# Designing a minibinder for a SpoU-type methyltransferase

The target is the tRNA/rRNA methyltransferase SpoU type domain-containing protein from Bdellovibrionota.

Target sequence: MGKKTNAFLQRKFDKELEINAERAKEGIHDLIIVLDHLKGNFNMGKIMRTAEIYSVREVHIIGTKFFDPTIAKGALKRVKIYFYDSFEESINRVKKLGFTPITFDSKTDNYLSSVKLPEKVAFIFGHEEFGPLYDKDLHPDVQMVKIKQYGLTESLNVSVAASIAMYEYTRQYGKDIAQI

Starting binder: HAAQELIDELLPFFRARFSPRTTERFFDAAERLLAEHDARGEEPSDDEIFDAGYEVWDAWEDGGGDDDDDYIRV

Co-folded model of the target and the binder:
Amino acid sequence: MGKKTNAFLQRKFDKELEINAERAKEGIHDLIIVLDHLKGNFNMGKIMRTAEIYSVREVHIIGTKFFDPTIAKGALKRVKIYFYDSFEESINRVKKLGFTPITFDSKTDNYLSSVKLPEKVAFIFGHEEFGPLYDKDLHPDVQMVKIKQYGLTESLNVSVAASIAMYEYTRQYGKDIAQI
Amino acid sequence: HAAQELIDELLPFFRARFSPRTTERFFDAAERLLAEHDARGEEPSDDEIFDAGYEVWDAWEDGGGDDDDDYIRV
Repeated sequence: MGKKTNAFLQRKFDKELEINAERAKEGIHDLIIVLDHLKGNFNMGKIMRTAEIYSVREVHIIGTKFFDPTIAKGALKRVKIYFYDSFEESINRVKKLGFTPITFDSKTDNYLSSVKLPEKVAFIFGHEEFGPLYDKDLHPDVQMVKIKQYGLTESLNVSVAASIAMYEYTRQYGKDIAQI
Repeated sequence: HAAQELIDELLPFFRARFSPRTTERFFDAAERLLAEHDARGEEPSDDEIFDAGYEVWDAWEDGGGDDDDDYIRV
């Protein structure tokens, strides 16, 4: 990507964050999405767009300071976002708000499709190659679920996994917006 | 023109990312700005090109017009 194009996209990102600071509000659902050191520009934008559609309470972005805002198609202006340098800052807010942190890990027998989710959930999605980068020994209270695999393919794109998670949360706890 | 260099760099990015119609809408605004400045013997800055295109781009994002082919309306 050329230098002028990068500068143009950075300016769009910065302007949309200024708008976000003035206008973003908590979504109606008791759902937090935590994005821990995601590297894919497309994944960040797709998740942001989906999070806005599902009216999540807020999104935590850890370690990433910029992503291509064109993929989010304006959602960056509207979703309540907190940028953090560390997982500890994010998880401390999650717990202070009374939200149950849940990560996705294939090494559990807790299927997303079978569990009853807590009413206040923070879903944690990590690095596309390494998963969440937190010390599990320091955070044994982070629950693990997995998306059930029926075929041979063992992994999903992180934006797809986040979309499935948001769908399942709102299947269990989605609020009626007809009152607006 | 320095403005034309920005436009020439942005065009392939837009063509790779967006439909021809979306690309045309954005660059029509940039082209109008260039024509206005050329009439006065001037060049717009990169900031002026951004501002001219952003209003069109932002309206497209919020207005519910054409989306890219890979998306469905919810």

All structures and outcomes here come from computation, not from experiment.

## Helices 1 and 3 and the tail

The first trial, E9Y+L10M+R17V, is predicted to weaken binding. The binder's Glu9 hydrogen-bonds to the backbone of target Lys3, Lys4 and Thr5, whereas tyrosine only rests against Lys4. Met10 keeps target Phe8 but loses Thr5, and Val17 gives up arginine's salt bridge to target Asp68. Any of these losses could contribute.

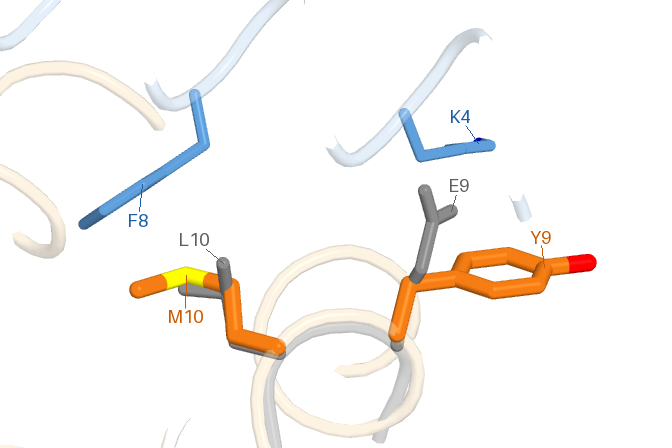
E9Y and L10M near target Lys4 and Phe8, with old side chains gray, new ones orange and target residues blue. Only one of the repeated predictions is pictured each time, with dashes for its possible hydrogen bonds; only those that persist from model to model count as bonds in the text.

With E5D+Y54D+E61D, predicted affinity is higher, and this becomes the parent sequence. Binder Asp54 pairs with target Lys15, where tyrosine only packed, and binder Asp51 joins in. Asp5 makes no steady contact, while Asp61 trades target Lys12, Lys73 and Gly74 for Lys77. Charge pairing at Lys15 is a plausible benefit, though no replacement is tested alone.

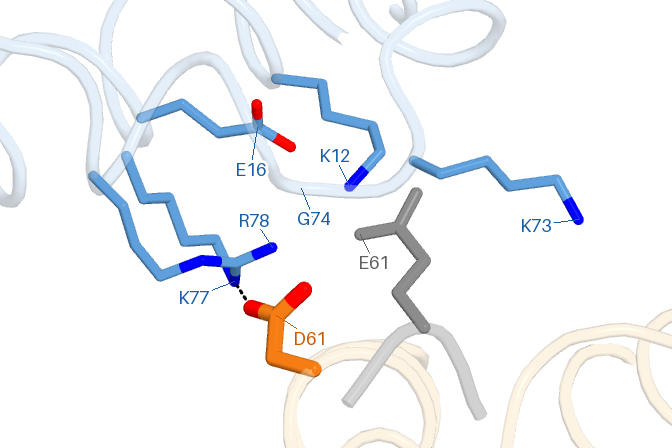
E61D among target Lys12, Glu16, Lys73, Gly74, Lys77 and Arg78.

D51Y+D54E+W60I is expected to reduce affinity. Binder Glu54 preserves the bridge to target Lys15, but Tyr51 loses those to Arg11 and Lys15, and Ile60 only grazes target Lys73, against which tryptophan lay. The lost charge and the smaller packing surface may both matter.

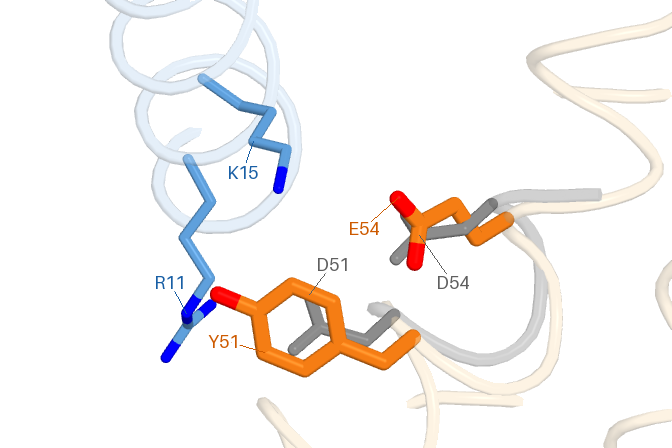
D51Y and D54E beside target Arg11 and Lys15.

Predicted binding is weaker with Y71D, in the binder's tail. Tyrosine lies against target Arg49; aspartate instead forms salt bridges with Arg49 and Lys73, while binder Asp51 loses its bridge to Lys15. Exposed charge pairs compete with water, so the new ones may not repay what is lost.

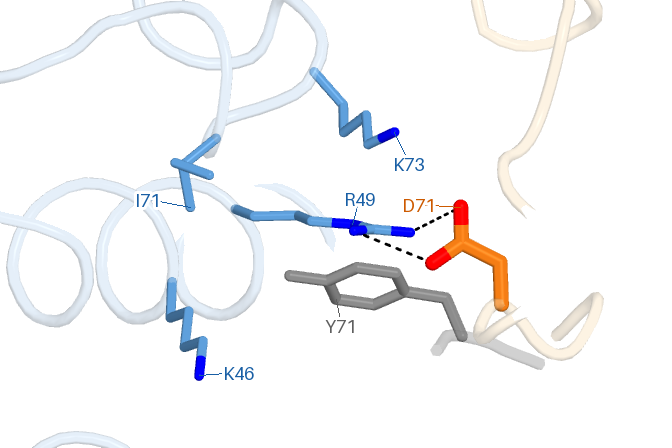
Y71D near target Lys46, Arg49, Ile71 and Lys73.

## Around the target's Phe8

L6I+F14Y+F50L is predicted to be severely damaging, and no reliable complex emerges. In the parent sequence, Leu6 touches target Lys4, Phe14 touches Phe8, and Phe50 covers Ala7, Phe8 and Arg11. These conservative-looking replacements may disturb a closely fitted hydrophobic cluster.

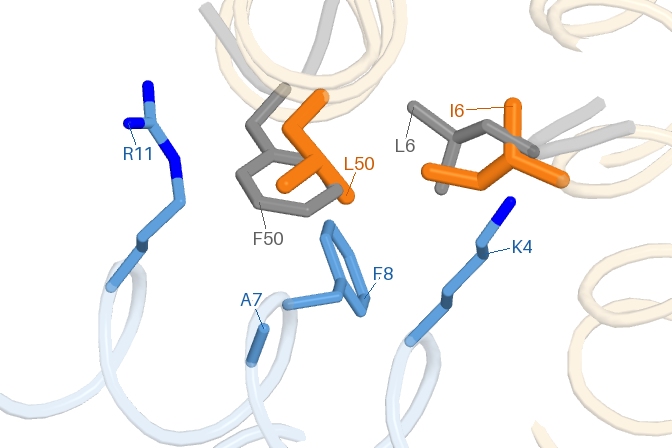
F50L and L6I with target Lys4, Ala7, Phe8 and Arg11.

L10Y alone is predicted to weaken binding greatly, again leaving the binder's placement uncertain. Leucine fits against target Thr5 and Phe8, a space that may not accommodate a larger ring with a polar hydroxyl.

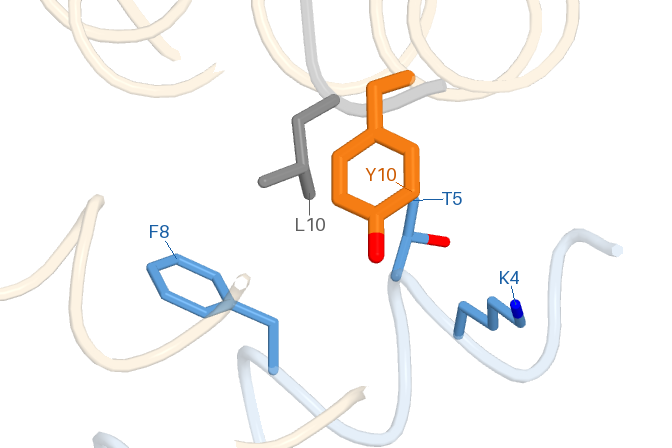
L10Y beside target Lys4, Thr5 and Phe8.

## Helix 3 and the target's lysines

D61E, which restores the original residue, is expected to enhance affinity greatly and joins the parent sequence. Aspartate reaches only target Lys77. Glutamate, one methylene longer, bridges both Lys12 and Lys77 and lies against Lys73 and Gly74, which here apparently outweighs its proximity to the target's negative Glu16. The earlier triple replacement therefore probably gained despite E61D.

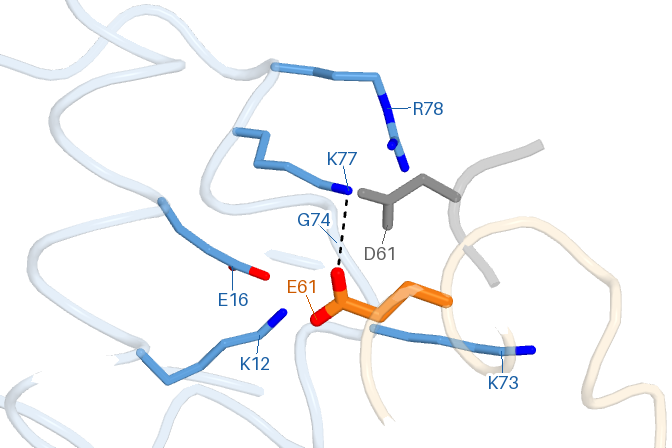
D61E among target Lys12, Glu16, Lys73, Gly74, Lys77 and Arg78.

Predicted affinity is far lower for D47E+F50Q+E61K, which yields no dependable binding arrangement. Binder Asp47 has little contact to lose, but Gln50 removes the ring from target Phe8, and Lys61 puts a positive charge where glutamate paired with two target lysines. Either could be costly.

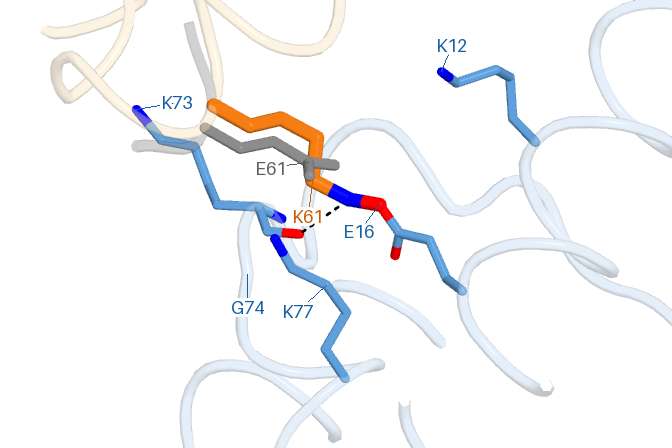
E61K near target Lys12, Glu16, Lys73, Gly74 and Lys77.

## Helix 1 and the target's N-terminus

L6Y+L10H+F14V+R17L is predicted to weaken binding sharply. The new binder residues 6, 10 and 14 make no steady contact, giving up packing on target Lys4, Thr5 and Phe8. Leu17 still touches target Phe42 and Thr70 but cannot pair with Asp68. Binder Glu9 also loses backbone hydrogen bonds, suggesting that the helix's hold loosens as a whole.

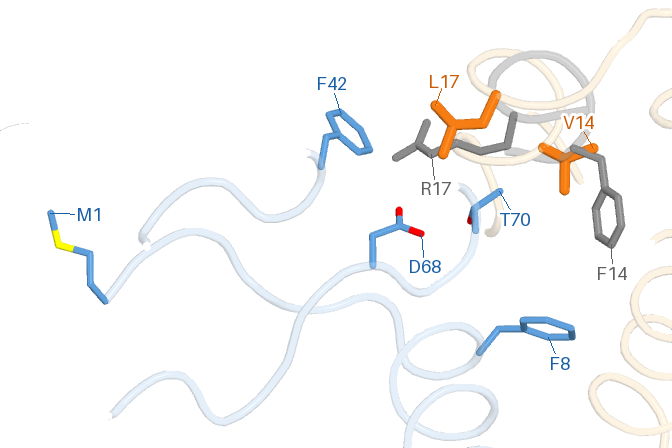
R17L and F14V with target Met1, Phe8, Phe42, Asp68 and Thr70.

D5E+L6A+H37F+D69P is predicted to be advantageous, and all four replacements enter the parent sequence. Binder Glu5 forms a salt bridge with target Lys4 that aspartate did not, while Ala6 mostly relinquishes leucine's contact with that lysine. Binder positions 37 and 69 have no steady target contact before or after. The bridge may help, but indirect effects cannot be excluded.

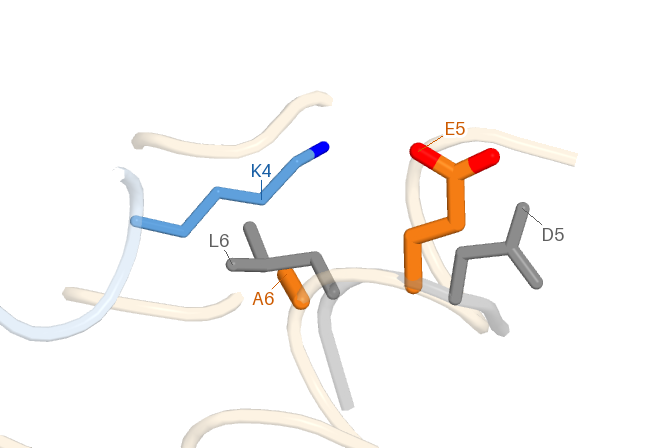
L6A and D5E beside target Lys4.

With E9L+L10Y+D46N+F50A, predicted binding is much weaker and the complex is poorly defined. Leucine cannot make binder Glu9's side-chain hydrogen bonds, asparagine lacks the charge that pairs Asp46 with target Lys4, and alanine strips away Phe50's ring. L10Y was already predicted to be damaging alone, so the others' shares are unknown.

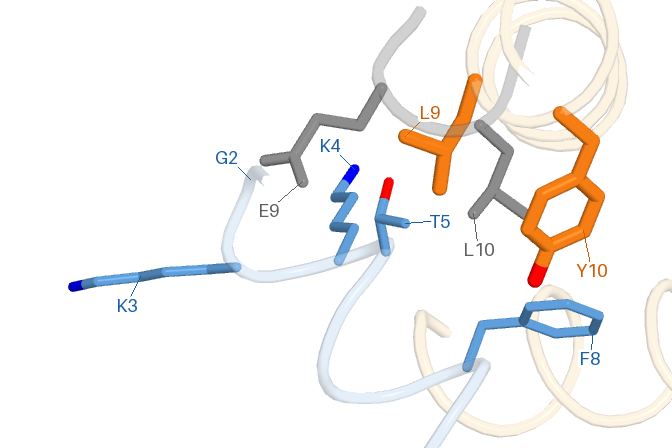
E9L and L10Y near target Gly2, Lys3, Lys4, Thr5 and Phe8.

## The central face of helix 3

F50R is expected to reduce affinity drastically, with no trustworthy placement of the binder. Phenylalanine covers target Lys4, Ala7, Phe8 and Arg11. Arginine probably fits this surface poorly while bringing a positive charge close to two others.

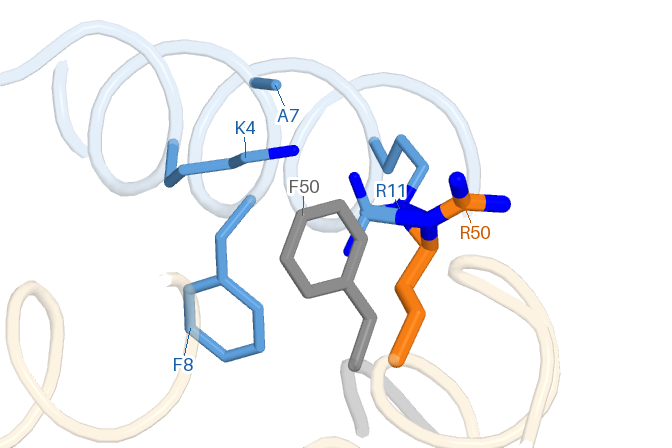
F50R with target Lys4, Ala7, Phe8 and Arg11.

Predicted affinity is also much lower with W57H. Tryptophan spans target Phe8, Leu9, Lys12, Pro69 and Thr70. Histidine hydrogen-bonds to Lys12 and the Thr70 backbone but loses the other three, and binder Arg17, Phe18 and Trp60 stop packing against Thr70. The polar bonds apparently cannot substitute for broad nonpolar coverage.

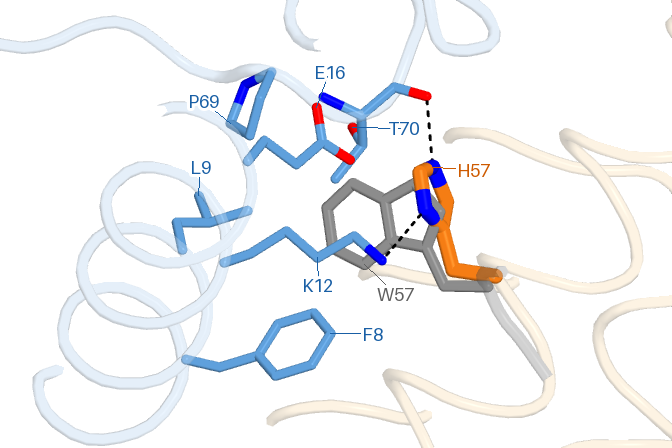
W57H among target Phe8, Leu9, Lys12, Glu16, Pro69 and Thr70.

D47E+D54F+E61D is predicted to be tolerated, with about the same outcome, and the parent sequence stays. Binder Glu47 keeps a bridge to target Arg11. Phe54 exchanges aspartate's bridges to Arg11 and Lys15 for packing against them, Phe8 and Lys12. This time Asp61 reaches both target Lys12 and Lys77, so the shorter acid's reach seems to depend on context. Gains and losses may also cancel.

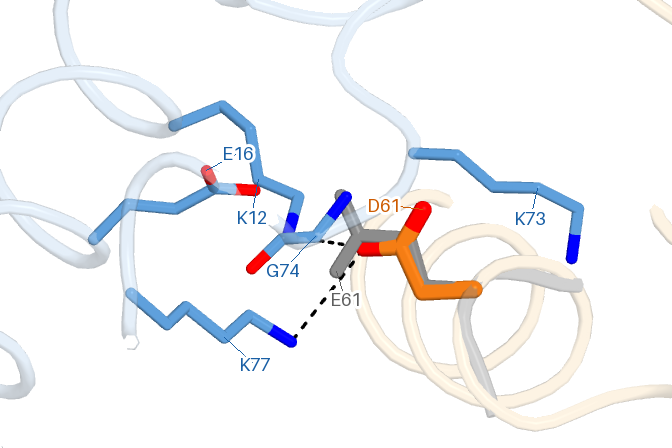
E61D with target Lys12, Glu16, Lys73, Gly74 and Lys77.

F50L on its own is predicted to weaken binding markedly. Leucine still touches target Phe8 and Arg11 but loses Lys4 and Ala7, and binder Leu10 slips off Thr5. Hydrophobicity alone thus seems insufficient without the ring's size and shape.

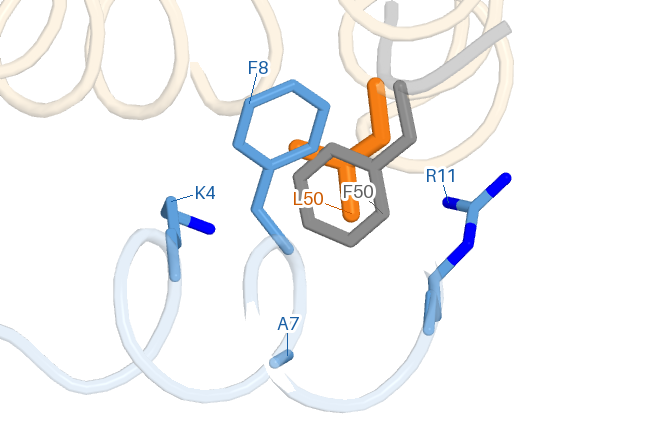
F50L beside target Lys4, Ala7, Phe8 and Arg11.

## The whole interface

The best design differs from the start by L6A+H37F+Y54D+D69P, since positions 5 and 61 return to glutamate. Its predicted binding is far stronger, and its interface is modelled with confidence.

Final binder: HAAQEAIDELLPFFRARFSPRTTERFFDAAERLLAEFDARGEEPSDDEIFDAGDEVWDAWEDGGGDDDPDYIRV

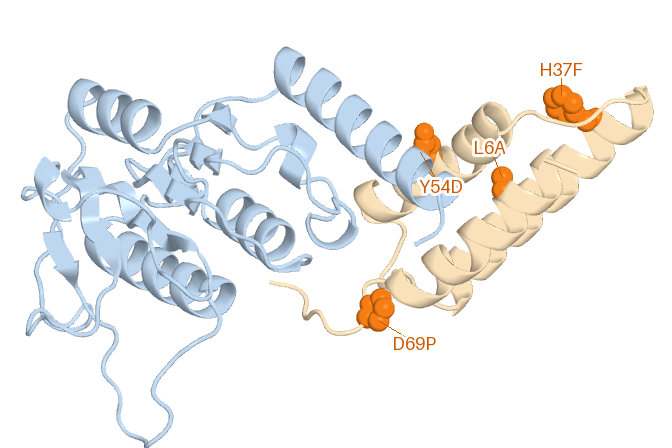
The final complex, with the target pale blue, the binder pale orange and side chains that differ from the start as orange spheres.

The predictions favor a hydrophobic cluster around target Phe8, built from binder Leu10, Phe13, Phe14, Phe50 and Trp57. Single replacements support leucine at 10 and large aromatic rings at 50 and 57. Binder Glu9 holds the target's N-terminal backbone and Arg17 pairs with its Asp68, although neither is tested alone.

Around this core, the predictions favor acids facing the target's positive charges: binder Glu5 and Asp46 at Lys4, Asp47 at Arg11, Asp51 and Asp54 at Arg11 and Lys15, and especially Glu61 between Lys12 and Lys77. Position 54 may also accept phenylalanine, and at 71 tyrosine is preferred to aspartate. They disfavor enlarging Leu10 to tyrosine, shrinking the central rings, placing positive charge against this basic surface, and assuming that a new salt bridge will repay lost packing.